Interviewer: The target is the S1 motif domain of exoribonuclease 2 from Vibrio vulnificus.

Its sequence is: QTLFTGEIFDINRAGMRIRLLENGAAAFIPGSLIIDNKERIECNGDLGTVSIDKEVVYKLGDVLEVVLADVNQENRSLVAKPT

The starting minibinder is: MREEIRELFKEYYSPEYLEDVAEELGYEDAESLLEELINYVERHFPLSFERFLRELEGMSEEERREELREMAFIFFSMALWELDERARRRRRSQ

In silico complex, binder last:
């Protein structure tokens, strides 16, 4: 799988949106692909943060490595997950 | 398929969380929120949803369940993003 580098530009309760530095494309990182335990994660759009076990792990402007998730061609958005 | 996805979503999201989100987003209850999330996915990704389900028919039951769960959570989150953004826009305009 090809690695991409994403910069977080938006956060809400469902997850994060990133811009891929390699090509400028936008991708969505669902909270469920950050950690598969909803009780341990909080994506806070008002603060612009993502916390795991009450510790902030991502915030607006952060850069992270991702891979593109398997998506059907007829989805109009890219989905990514942290490595 | 709707009921299978609904039950998988409830497994990931607690009833308390869904009730809180429903209240914040202006839905009557958690079930109303879930219906709208599922409707959004069906409205905006109907062909992808149908294609994915057909591809699962050739898999073992264990593989099928895992793939369906993963796909349902991805599309569920995309719908939730949109509904949450609508609520945020309403708050800013008030």
């Amino acid at each position: 799988q090809t690695l991409f580098t994403g910069e977080i530009f938006d956060i809400n309760r469902a997850g994060m949106r990133i811009r891929l530095l390699e090509n400028g494309a936008a991708a969505f990182i669902p909270g469920s692909l950050i950690i598969d335990n909803k009780e341990r994660i909080e994506c806070n759009g008002d603060l612009g943060t993502v916390s795991i076990d009450k510790e902030v792990v991502y915030k607006l402007g952060d850069v992270l490595e991702v891979v593109l998730a398997d998506v059907n061609q007829e989805n109009r958005s890219l989905v990514a997950k942290p490595t | 398929m709707r009921e299978e996805i609904r039950e998988l979503f409830k497994e990931y999201y607690s009833p308390e969380y869904l009730e809180d989100v429903a209240e914040e987003l202006g839905y009557e209850d958690a079930e109303s929120l879930l219906e709208e999330l599922i409707n959004y996915v069906e409205r905006h990704f109907p062909l992808s949803f149908e294609r994915f389900l057909r591809e699962l028919e050739g898999m073992s039951e264990e593989e099928r369940r895992e793939e369906l769960r993963e796909m349902a959570f991805i599309f569920f989150s995309m719908a939730l993003w949109e509904l949450d953004e609508r609520a945020r826009r309403r708050r800013r305009s008030q």

Designer: All structures and binding outcomes here are computational estimates, and none has been measured.

Interviewer: What happens with E to K at binder position 24?

Designer: The mutant is a far poorer predicted binder, with no reliable pose on the target. E24, in helix 2, forms a salt bridge with target R13. Lysine probably turns that attraction into repulsion, so the starting design remains the current lead.

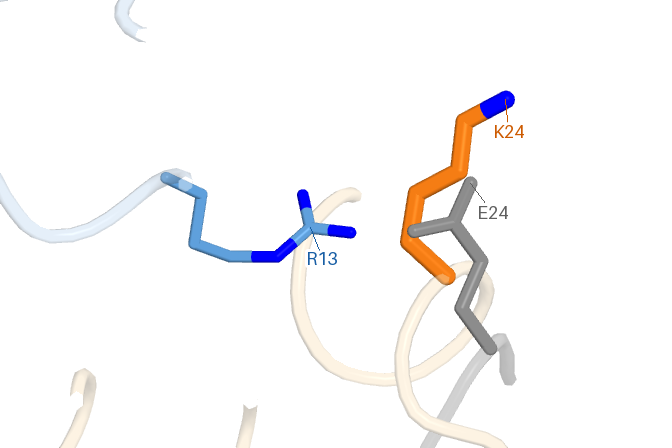
E to K at position 24 is overlaid on the earlier pose beside target R13, with the old side chain gray, the new one orange and target residues blue. In every panel, a dashed line is a polar contact in that particular model; the discussion ignores those that don't recur across predictions.

Interviewer: And Y to F at position 12?

Designer: It is predicted to bind much more weakly, again without a dependable pose. Y12, in helix 1, rests against target S32, D36, N37 and K38 and hydrogen bonds to the backbone of I35. Phenylalanine lacks only the hydroxyl, which suggests that this polar group helps seat the ring.

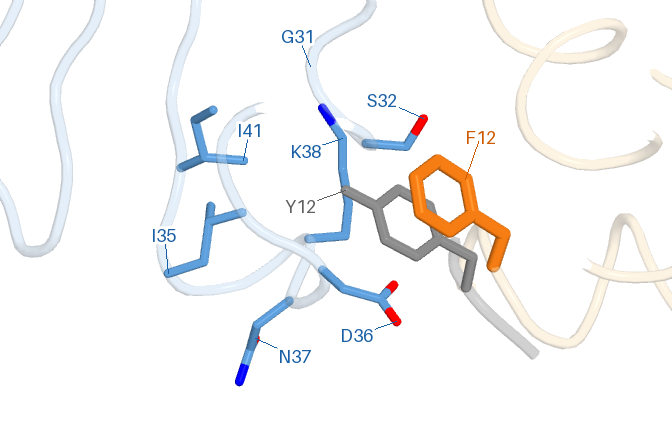
Y to F at position 12 is shown with target S32, I35, D36, N37 and K38.

Interviewer: What about F to R at position 73?

Designer: This is a better predicted binder and becomes the current lead. F73, in helix 5, simply leans on target S32. Arginine keeps that contact, adds a backbone hydrogen bond with it, and forms a salt bridge with target D36, while binder R69 loses its own bridge to D36. A long, positive side chain seems to suit this polar, acidic spot.

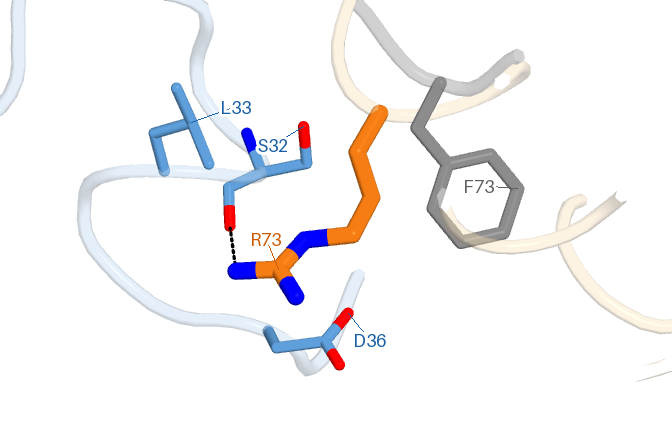
F to R at position 73 is shown with target S32, L33 and D36.

Interviewer: Suppose Y to V at position 17 comes with E to Q at position 85?

Designer: Predicted binding is far weaker, and the pose becomes uncertain. Y17, in helix 2, lies against target K38, which valine may be too short to reach. Glutamine should ease the repulsion between binder E85 and target D10, but any benefit is hidden, and the two effects cannot be separated.

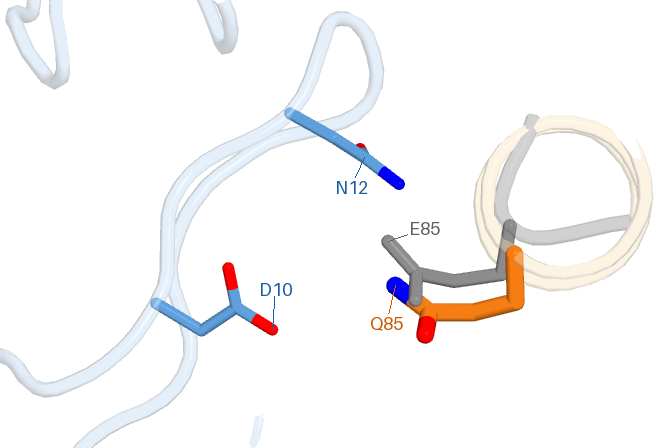
E to Q at position 85 is overlaid on the earlier pose near target D10 and N12.

Interviewer: How does L to P at position 47 fare?

Designer: Predicted binding is essentially unchanged, so the current lead stays. L47, in helix 4, touches target E74 and makes a backbone hydrogen bond to it. Proline has no backbone NH to donate and only grazes N72 and E74. Binder S48 trades its bonds to E74 for one to N75, and binder R51 gains a salt bridge with E74, which may compensate.

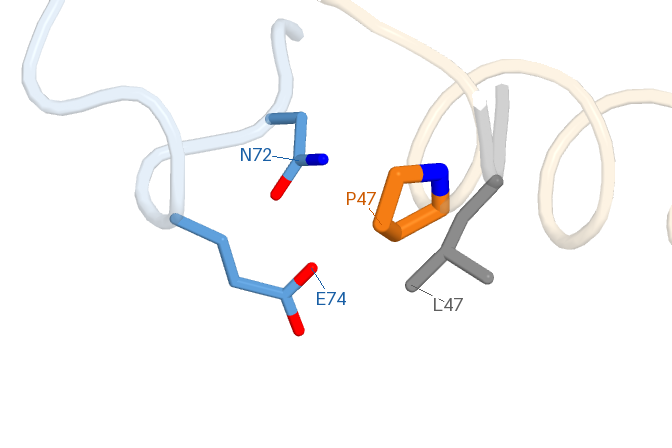
L to P at position 47 is shown with target N72 and E74.

Interviewer: And L to V at position 47, with L to R at position 80?

Designer: That pair gives a much poorer predicted binder with no trustworthy pose. L80, in helix 5, sits against target R13 and A14, so arginine would put like charges together. That is a plausible cause, though the branched valine could also disturb the contact with target E74.

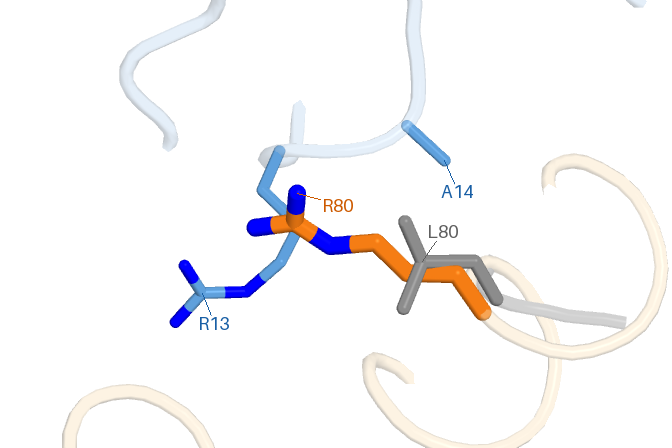
L to R at position 80 is overlaid on the earlier pose beside target R13 and A14.

Interviewer: What of F to L at position 45, with M to R at position 78?

Designer: The mutant is predicted to bind more weakly. Binder F45, in a loop, touches target N72, whereas leucine only brushes E74. M78, in helix 5, covers target F28 and V79. Arginine keeps F28 and hydrogen bonds to target S77, but leaves V79. Either loss of contact could be responsible.

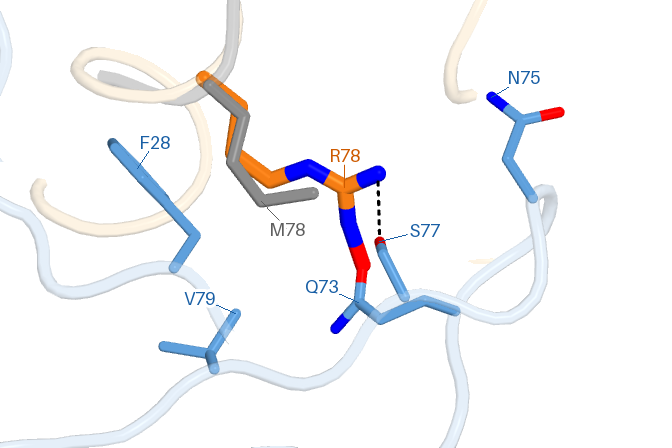
M to R at position 78 is shown with target F28, S77 and V79.

Interviewer: How about D to R at position 84?

Designer: Predicted binding weakens sharply, and no convincing pose emerges. D84, in helix 5, hydrogen bonds to target N12 and forms a salt bridge with R13. As at position 24, a positive charge probably repels R13.

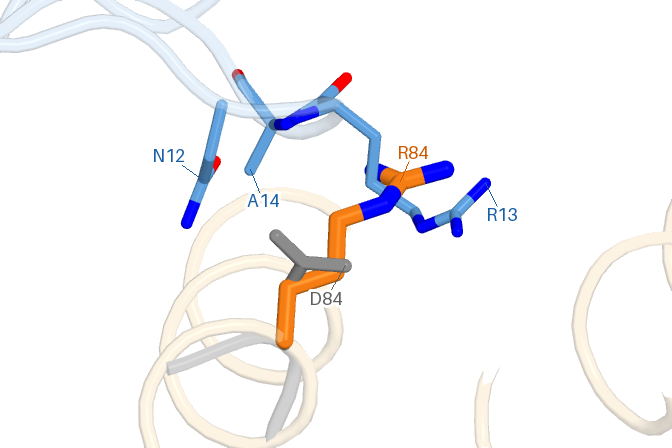
D to R at position 84 is overlaid on the earlier pose near target N12, R13 and A14.

Interviewer: What does M to S at position 78 do?

Designer: It makes a poorer predicted binder. Serine hardly reaches target F28 and loses V79. Binder S77 gains a hydrogen bond to target S32, but binder W81 loses its backbone bond to N12. This patch appears to prefer a longer, nonpolar side chain, which also fits the arginine result.

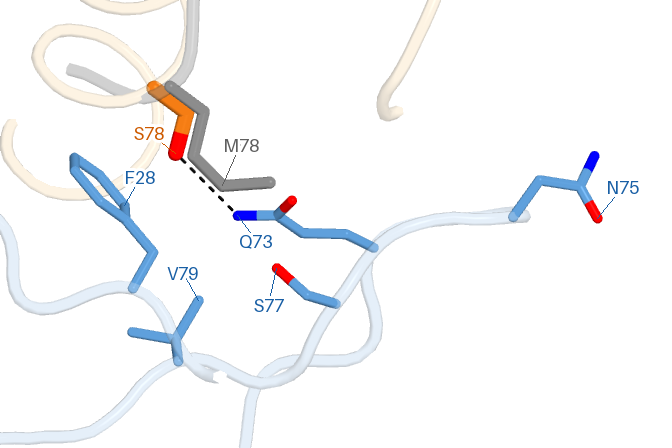
M to S at position 78 is shown with target F28 and V79.

Interviewer: And V to D at position 21, with S to G at position 77?

Designer: Together they are predicted to bind more tightly, and both enter the current lead. V21, in helix 2, only skims target R13, while aspartate forms salt bridges with R13 and K38. Binder S77 rests on target F28 and P30, and glycine leaves just light contact with them and A14. Binder Y17 also picks up target E39. The salt bridges are an appealing explanation, but neither edit appears alone.

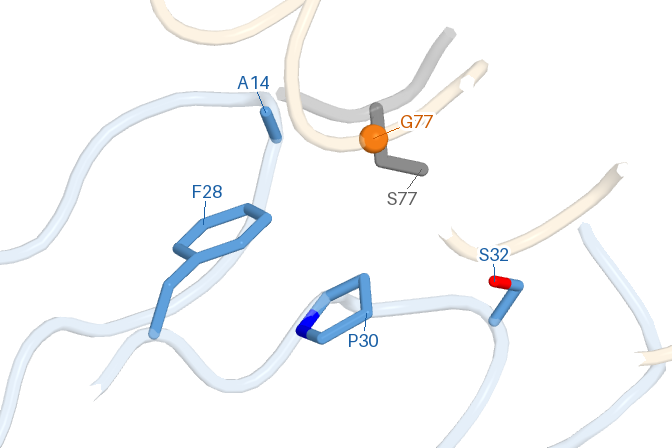
S to G at position 77 is shown with target A14, F28 and P30.

Interviewer: What comes of W to S at position 81?

Designer: The result is a poorer predicted binder. From helix 5, W81 spreads across target D10, I11, N12, A14, G15, M16, R17 and F28. Serine hydrogen bonds to N12 and touches F28, but leaves the rest. Losing the broad ring is the likely cost, and binder Y12 sheds contacts too.

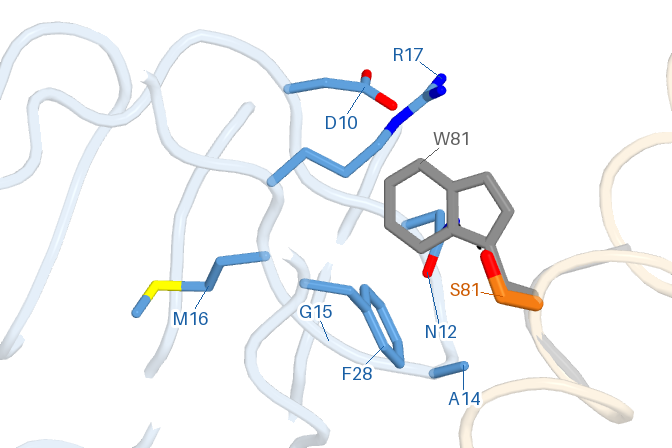
W to S at position 81 is shown with target D10, N12, R17 and F28.

Interviewer: And L to Q at position 80?

Designer: This mutant is predicted to bind far more weakly. Glutamine keeps target A14 but loses R13, and binder Y12 and Y13 give up contacts around target D36 to K38. Leucine may suit the nonpolar stem of R13 better than glutamine or arginine does, though the contacts don't fully explain so large a drop.

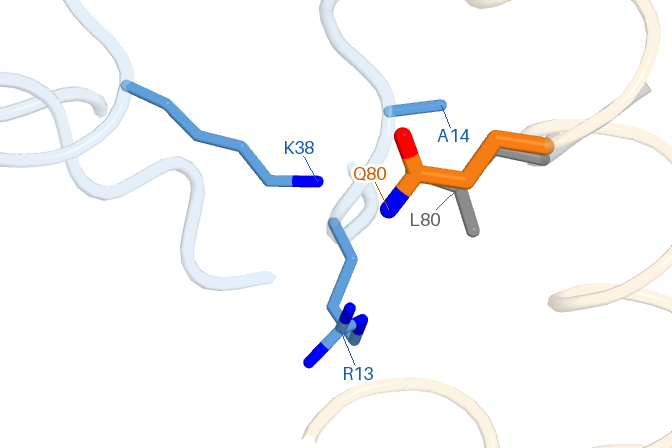
L to Q at position 80 is shown with target R13, A14 and K38.

Interviewer: What about Y to D at position 17, with S to A at position 48?

Designer: Predicted binding is weaker. Y17 touches target K38 and E39, and aspartate keeps only K38. In helix 4, alanine retains the backbone hydrogen bond to target E74 but loses the one from the serine hydroxyl. Either change may contribute.

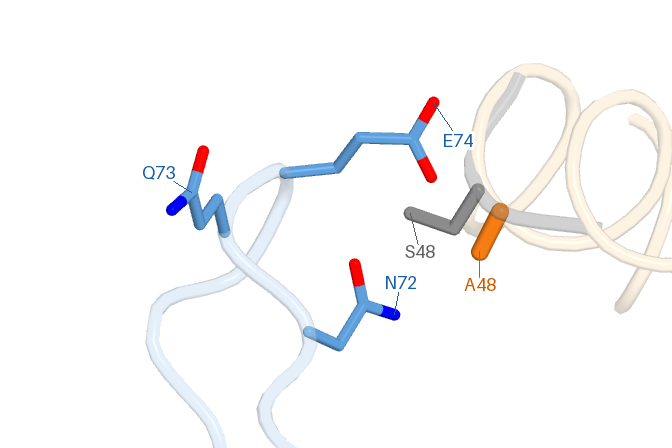
S to A at position 48 is shown with target N72, Q73 and E74.

Interviewer: How does I to Y at position 74 turn out?

Designer: It is a poorer predicted binder. I74, in helix 5, nestles against target L33 and V79. Tyrosine keeps V79 and hydrogen bonds to D70, but leaves L33. A compact hydrophobic side chain seems the better fit, even against a new hydrogen bond.

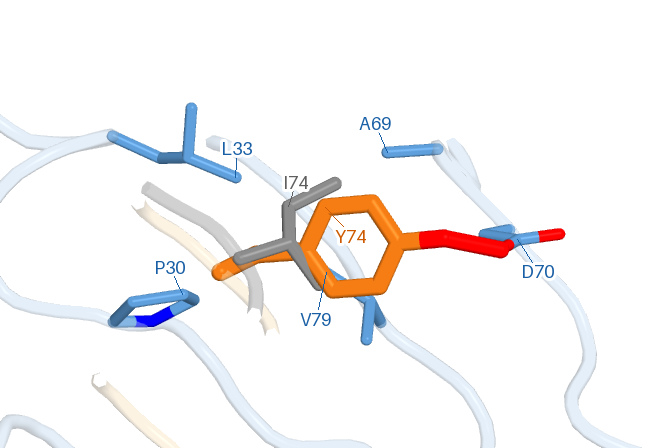
I to Y at position 74 is shown with target L33, D70 and V79.

Interviewer: And Y to A at position 13?

Designer: The mutant is predicted to bind far more tightly and becomes the current lead. Binder Y13, in a loop, touches target K38, while alanine makes no consistent contact. Elsewhere, binder Y17 gains a backbone hydrogen bond with K38, F45 reaches target E74, and M78 reaches target N72. Removing the ring may let the binder settle better, but that is an inference.

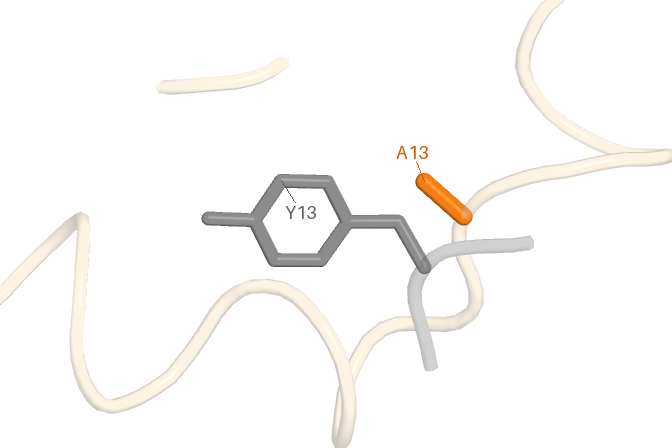
Y to A at position 13 is shown with the old binder overlaid on the new pose, and no target residue is near enough to draw.

Interviewer: What about Y to D at position 17, with L to P at position 47?

Designer: This is a poorer predicted binder than the current lead. Aspartate loses the tyrosine's hold on target K38 and sits near the like charge of E39. Proline drops away from target E74, as do binder F45 and the backbone bond from S48. Proline was neutral in an earlier lead, which casts suspicion on aspartate without isolating it.

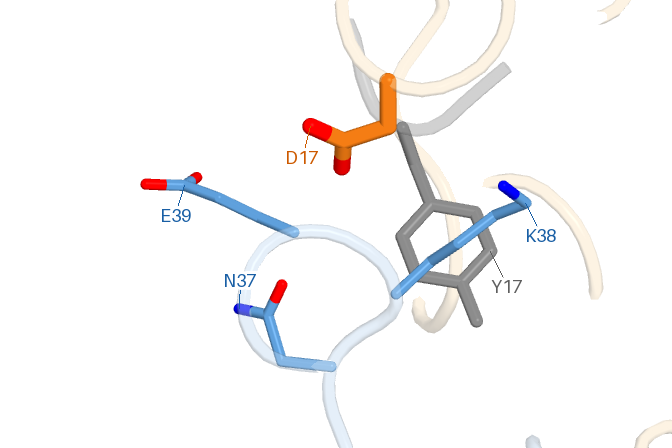
Y to D at position 17 is shown near target N37, K38 and E39, with the old binder overlaid on the new pose.

Interviewer: Which design comes out best overall?

Designer: The one carrying F to R at position 73, V to D at position 21, S to G at position 77 and Y to A at position 13. It is a far better predicted binder than the start, with a confidently modelled interface.

Its sequence is: MREEIRELFKEYASPEYLEDDAEELGYEDAESLLEELINYVERHFPLSFERFLRELEGMSEEERREELREMARIFFGMALWELDERARRRRRSQ

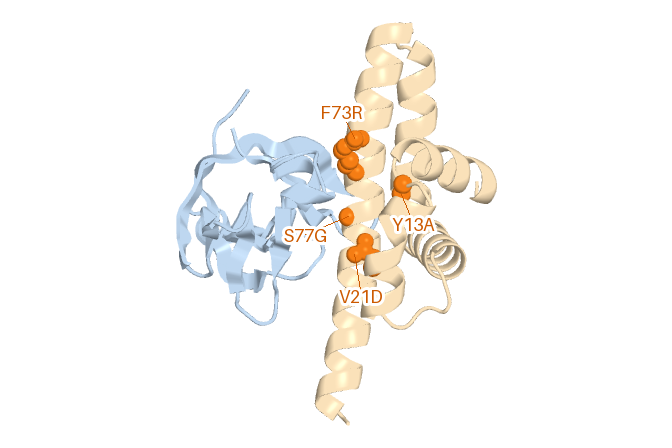
The final complex shows the target in pale blue and the binder in pale orange, with side chains that differ from the start as orange spheres.

Interviewer: So what does this target want from a binder?

Designer: The predictions favor a largely nonpolar face on binder helix 5: compact I74 against target L33 and V79, M78 against F28, L80 against R13 and A14, and broad W81 over the stretch from D10 to R17. Around that face, they favor acidic binder residues at positions 21, 24 and 84 near target R13, and arginine at position 73 facing D36.

They also favor a small residue at binder position 13 and, less certainly, Y17 beside target K38 and S48 bonding to E74. The hydroxyl of binder Y12 matters in the starting design, although that residue is not among the final contacts. They disfavor positive charge near target R13, polar replacements at binder positions 78 and 80, a bulky ring at 74, and a small side chain at 81.